# Fitting a minibinder to a mixed surface on YbeY

The site on the endoribonuclease YbeY from Cellvibrionales posed a problem of mixed chemistry: aromatic side chains on a helix and a neighbouring strand lay beside acidic and basic groups. A binder had to cover the greasy surface without stranding the charges around it. All structures and binding effects described here were computed with a model, not measured.

The target sequence: MIAVVHIDRDEGLEAPDDDSFSRWVNAALVSGQHAGCFTPEVSVRIAGEREITAFNQQYRDRNRPTNVLSFPASVPPEVESGLLGDIVICAPVVIAEAREQECSLESHWAHLTVHGTLHLLGFDHIRDDEAEIMEALEVSALAELGFGNPYHSPTESEILTS

The starting 70-residue minibinder: MRYRVPGAILFVADSPGSPPRMVRVLEAEDLGDDVVLLLQFGDEEPRVYRLSELPPALRARVEERLRRRR

The two are predicted to dock like this:
Amino acid sequence: MIAVVHIDRDEGLEAPDDDSFSRWVNAALVSGQHAGCFTPEVSVRIAGEREITAFNQQYRDRNRPTNVLSFPASVPPEVESGLLGDIVICAPVVIAEAREQECSLESHWAHLTVHGTLHLLGFDHIRDDEAEIMEALEVSALAELGFGNPYHSPTESEILTS
Amino acid sequence: MRYRVPGAILFVADSPGSPPRMVRVLEAEDLGDDVVLLLQFGDEEPRVYRLSELPPALRARVEERLRRRR
Repeated sequence: MIAVVHIDRDEGLEAPDDDSFSRWVNAALVSGQHAGCFTPEVSVRIAGEREITAFNQQYRDRNRPTNVLSFPASVPPEVESGLLGDIVICAPVVIAEAREQECSLESHWAHLTVHGTLHLLGFDHIRDDEAEIMEALEVSALAELGFGNPYHSPTESEILTS
Repeated sequence: MRYRVPGAILFVADSPGSPPRMVRVLEAEDLGDDVVLLLQFGDEEPRVYRLSELPPALRARVEERLRRRR
């Protein structure tokens, strides 16, 4: 099934169009081999630094902005829903990181969206063996989308577990 | 009318000094004179609320979300 991707954004934040996020989320779901009885649903919130810092402080005990946070859903089974959860991406941080890493803005948005989506599926980046698996799934999804391997750079994006 | 609302996260502070809250709108039922909502705060058990009874900042954010469904 193709996921329903809901994009929530405030005016004044630069971000890709909704169709781009839909393609990126769905590539991540294919790479992660998601299966379920209901149409998958993912919410993407495009945030500024203040808002993502508030999420990061409230739910991760870190008073600073970050690039992406993932919040897997814990919906009771009696609510017949394919909701996987929510991703919050900080547009100013994505833009700054793409400049610093000298990668295209679109490829960096795609990477962080794929990364956040794989977290909603329960993949993790805490231990080295988990990171290798998750990174391989990210590379596979990005290759299907026509992007290069982001892990040829020595710089890694900050990643939070949910 | 009862319908599924996409589980978009709402991040709402009720006042300038309040910590923001993560809220998901799971279901909505339009009764004509009010809307009945199934809301989940963080990972807590979802509960039923009336739109008219929500705190003003949360109510406004939920109302905006429901308009996008139309």

Every swap was made in the binder, and each variant was compared with the baseline, the best design up to that point.

## F11→W

Against the target, the F11→W form was predicted to perform on a par with the baseline. Neither phenylalanine nor tryptophan kept a lasting contact from this spot on the binder's first strand, so the larger ring apparently added nothing. F11 stayed.

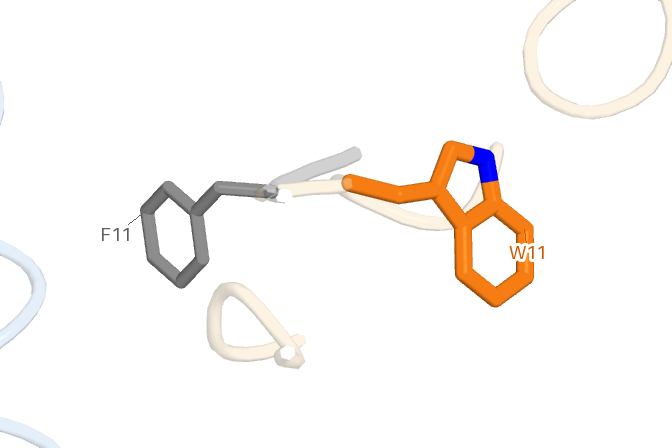
F11→W, with the old binder overlaid on the new pose, the old side chain gray and the new orange; target residues, blue in the close-ups, are too distant to appear. Only one of the repeated predictions is pictured each time, with dashes for its possible hydrogen bonds; the text follows the consensus of the predictions, so the two can differ.

## Q40→N

The Q40→N variant was predicted to bind about as tightly as the baseline. On the binder's third strand, glutamine had hydrogen-bonded to the backbone of target S74, whereas the shorter asparagine only grazed A73 and S74. Binder D43 also lost its bond to S74, suggesting that these polar links contributed little. Q40 was retained.

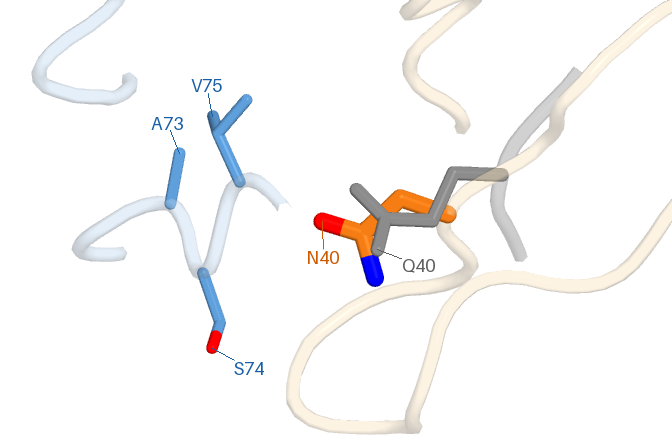
Q40→N with target A73, S74 and V75.

## P46→F

With P46→F, modelled binding dropped. The binder's loop proline had rested against target P76, and the variant could not be placed reliably. Proline's compact ring may have suited that contact or held the loop in shape, so it stayed.

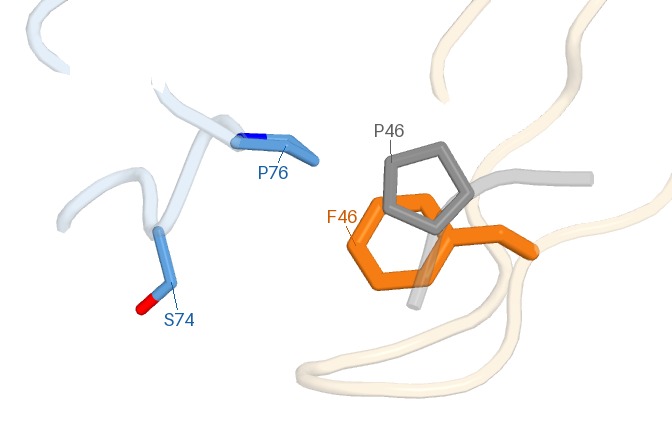
P46→F with target S74 and P76.

## R61→Q

The model estimated that R61→Q left binding essentially unchanged. This arginine in the binder's helix had formed a salt bridge with target D8 while sitting near the like-charged target R45. Glutamine gave up both attraction and repulsion, which may have cancelled. The swap was not kept.

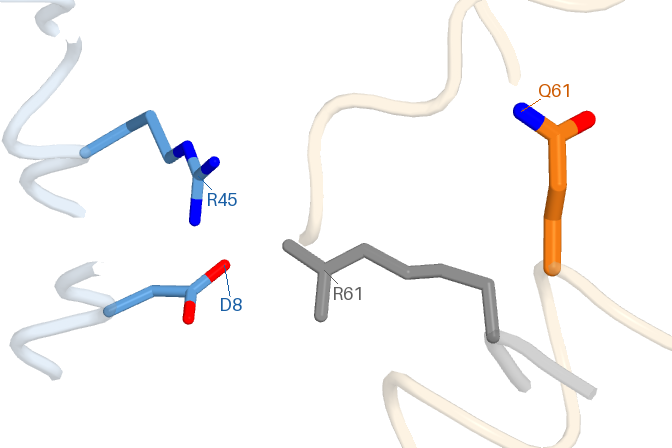
R61→Q with target D8 and R45.

## F11→Y

The predicted outcome for F11→Y was a wash. Tyrosine packed against target F55, where phenylalanine had made no persistent contact, but reaching that ring was evidently not enough. The starting design remained the baseline.

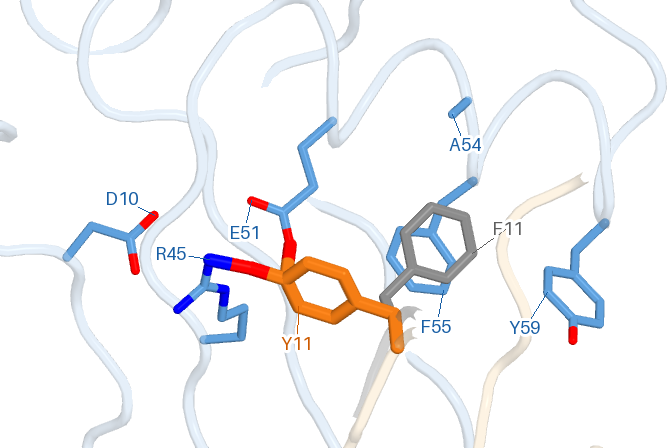
F11→Y with target D10, R45, E51, A54, F55 and Y59.

## A8→F

Bearing A8→F, the binder was expected to bind less strongly. Alanine, on the first strand, had just brushed target S43 and D86, and with phenylalanine the model found no convincing arrangement. There was probably too little room for a ring, and A8 stayed.

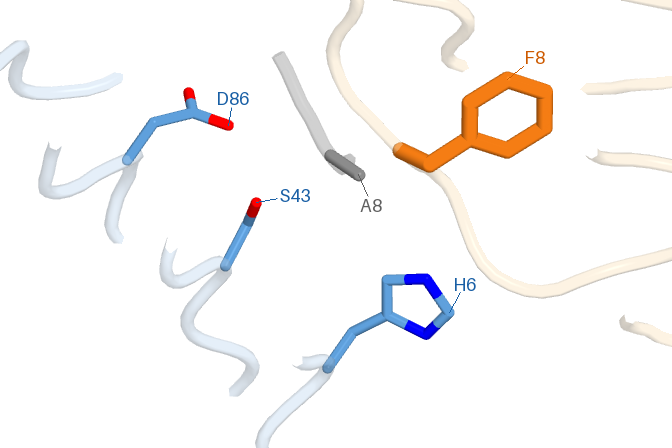
A8→F overlaid on the earlier design's pose, with target H6, S43 and D86.

## R24→M

The R24→M form fared far worse than the baseline in the prediction. From the binder's second strand, arginine had hydrogen-bonded to the backbone of target F71 and P72, packed against A73 and L83, and paired with D86. The methionine variant had no dependable pose. Methionine can mimic arginine's greasy stem but not its hydrogen-bonding tip, which was the likely difficulty. R24 was kept.

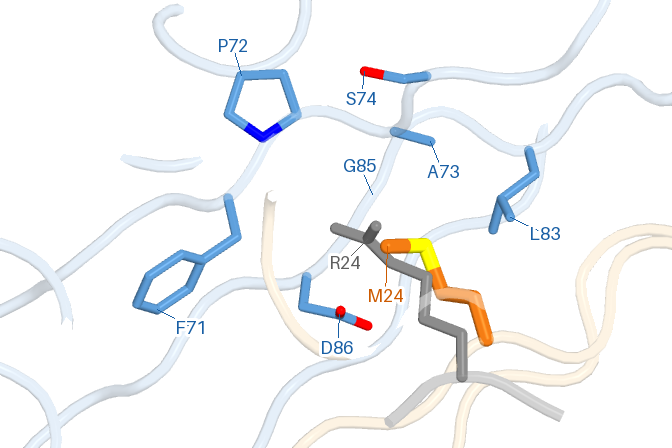
R24→M with target F71, P72, A73, S74, L83, G85 and D86.

## M22→F

The M22→F variant had about the same computed affinity as the baseline. Methionine, on the second strand, had lain against target Y59 and F71. Phenylalanine kept both, reached F55 and made a backbone hydrogen bond to Y59. Elsewhere, however, binder P20, L26 and D43 lost their respective holds on target A54, V75 and S74, perhaps offsetting the gain. M22 stayed.

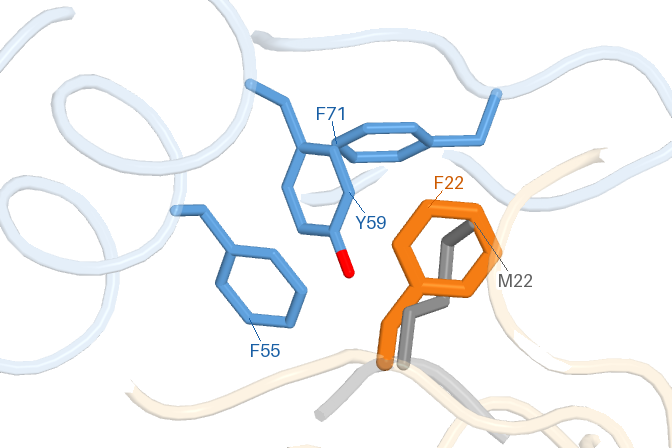
M22→F with target F55, Y59 and F71.

## R21→M

With R21→M, binding held steady, according to the model. Both side chains merely skimmed target Y59 from the second strand, so the charge seemed dispensable in this setting. The swap was not adopted.

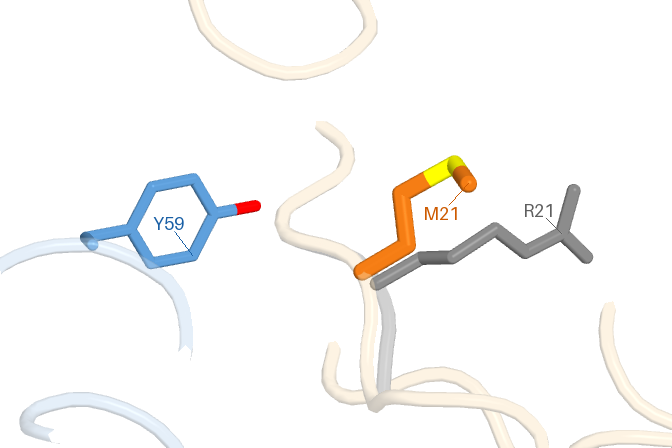
R21→M with target Y59.

## F11→L + P20→E + M22→I

The model estimated that F11→L + P20→E + M22→I boosted binding. The pose shifted, and L11 settled against target E51, A54 and F55, where F11 had lacked a stable contact. In the binder's loop, P20 had packed against target A54; E20 instead formed a salt bridge with R50 and a backbone hydrogen bond to Q58. I22 retained methionine's contact with target F71, traded Y59 for F55 and Q58, and also bonded to Q58 through its backbone.

Farther away, binder R68 paired with target D10, while binder R4 let go of target E80 and S81. Branched aliphatic groups beside aromatic rings, and an acid facing an arginine, made chemical sense, but no single swap could be credited. All three entered the new baseline.

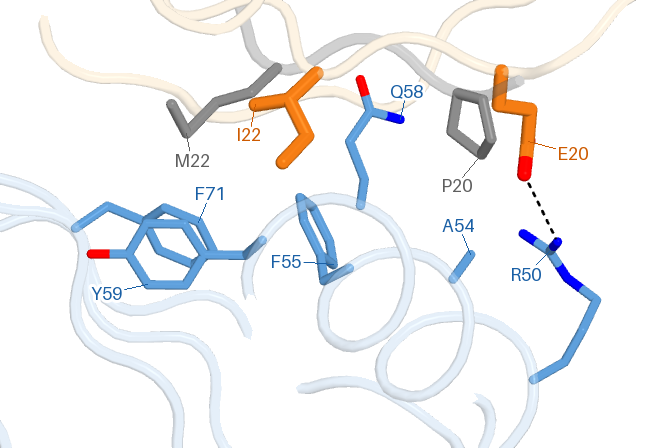
M22→I and P20→E with target R50, A54, F55, Q58, Y59 and F71.

## A8→E

The predicted outcome for A8→E was a large loss. Alanine still lightly touched target S43 and D86, and the glutamate variant could not be docked with confidence. As with phenylalanine, crowding was plausible, here perhaps compounded by repulsion from D86. A8 stayed.

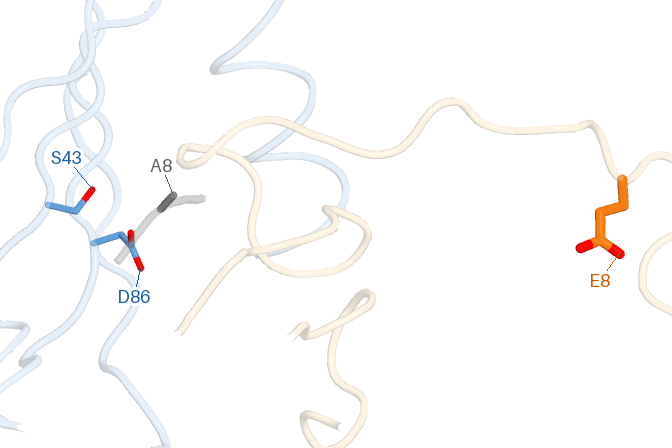
A8→E overlaid on the earlier design's pose, with target S43 and D86.

## V5→E

Bearing V5→E, the binder was predicted to bind far less strongly. Valine, on the first strand, had only glancing contact with target H6 and E41, and the variant yielded no trustworthy pose. An acid near E41 may have been repelled, or the strand may have needed valine to hold its shape. V5 was retained.

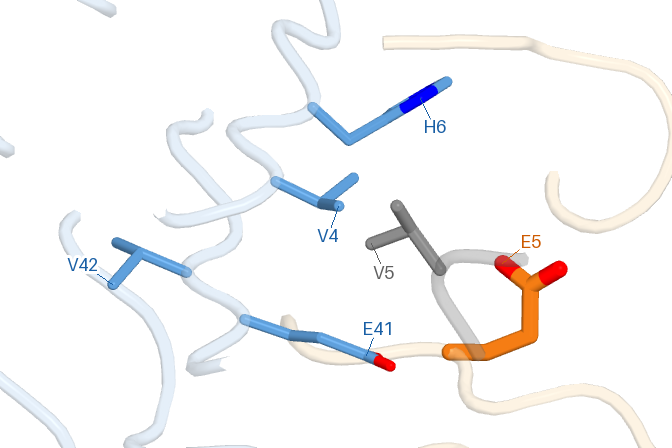
V5→E overlaid on the earlier design's pose, with target V4, H6, E41 and V42.

## R21→T

Against the target, the R21→T form performed far worse than the baseline in the model. Arginine had scarcely reached target Q58, yet threonine left the placement uncertain. The contacts did not explain this. Methionine had been tolerated, so a long, unbranched side chain may have mattered, although that comparison used the earlier baseline. R21 stayed.

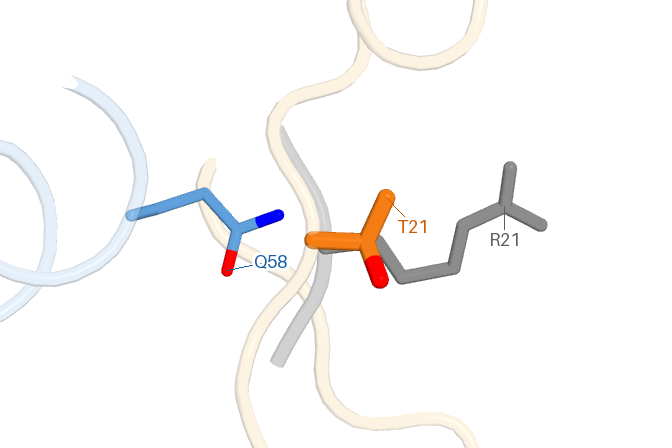
R21→T with target Q58.

## R65→K

The R65→K variant was predicted to bind more tightly than the baseline. From the binder's helix, lysine did what arginine had done, packing against target D8 and forming a salt bridge with it, still close to target R45. Binder I22 even lost its backbone bond to target Q58. The contacts offered no clear reason for the gain, and K65 joined the baseline.

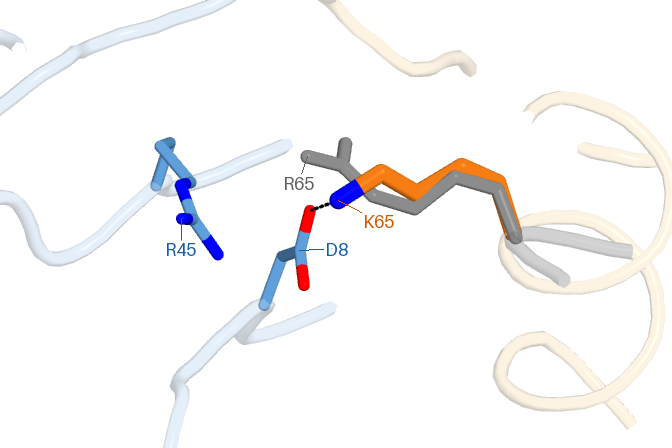
R65→K with target D8 and R45.

## P6→R

With P6→R, modelled binding rose sharply. Proline, on the first strand, had leaned on target H6; arginine packed against E41 and S81 and formed a salt bridge with E41. Binder A8 gained a backbone hydrogen bond to target D86, and binder L26 and P46 regained their packing against V75 and P76.

The gain plausibly came from matching the acid, and perhaps from giving the strand the backbone NH that proline lacks. It came even though binder R24 lost its salt bridge with target D86 and its bond to the F71 backbone, so neither was indispensable. R6 was carried forward.

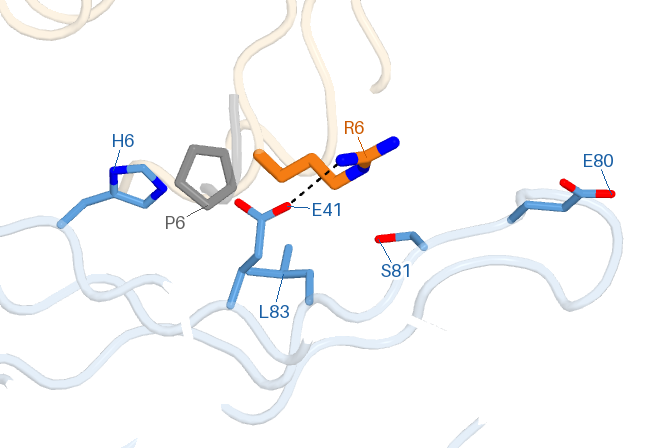
P6→R with target H6, E41, E80, S81 and L83.

## I9→W

The model estimated that I9→W greatly diminished binding. Isoleucine, on the first strand, had nestled among target F55, F71, D86 and V88, and no credible pose emerged with tryptophan. The indole was probably too large for a space already well filled, so I9 stayed.

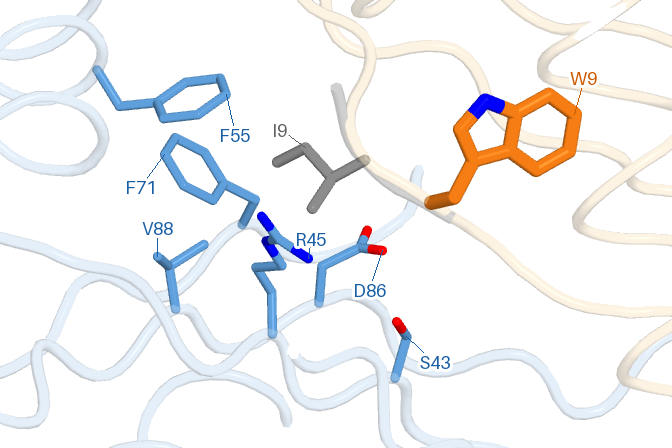
I9→W with target S43, R45, F55, F71, D86 and V88.

## R47→T

The predicted outcome for R47→T was neither gain nor loss. On the binder's fourth strand, neither residue engaged the target consistently, and the baseline stood.

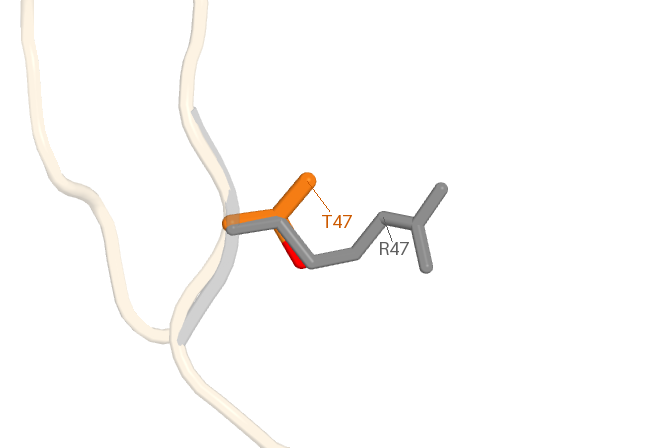
R47→T, with no target residue near enough to be drawn.

## The resulting design

The best design carried P6→R + F11→L + P20→E + M22→I + R65→K. It was predicted to bind far better than the starting binder, with a confidently modelled interface.

Its sequence: MRYRVRGAILLVADSPGSPERIVRVLEAEDLGDDVVLLLQFGDEEPRVYRLSELPPALRARVEEKLRRRR

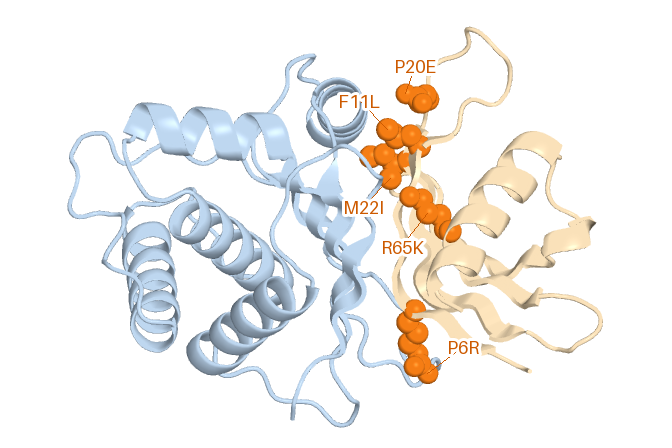
The final complex, with the target pale blue, the binder pale orange and side chains that differ from the start as orange spheres.

## What this target wants from a binder

The predictions favored medium-sized aliphatic side chains over the target's aromatic patch: binder I9 against F55, F71 and V88, L11 against A54 and F55, and I22 against F55, Y59 and F71. Aromatic replacements brought no benefit at binder positions 11 and 22, and tryptophan at 9 was strongly disfavored. Binder L26 and P46 extended the nonpolar contact to target V75 and P76.

Around that patch, the predictions favored complementary charges: binder R6 facing target E41, K65 and R68 facing the acids D8 and D10, and E20 facing R50. The clearest single gain came from R6, whereas E20, L11 and I22 were supported only as a group. Binder position 24 called for arginine over methionine, probably because it could both pack against target F71 and hydrogen-bond to the P72 backbone.

The changes to avoid, by these predictions, were bulk or an acid at binder position 8, an acid at 5, threonine at 21 and phenylalanine at 46. A5-to-46 span like this included several residues that hardly touched the target, so light contact was no guarantee that a position could be changed freely.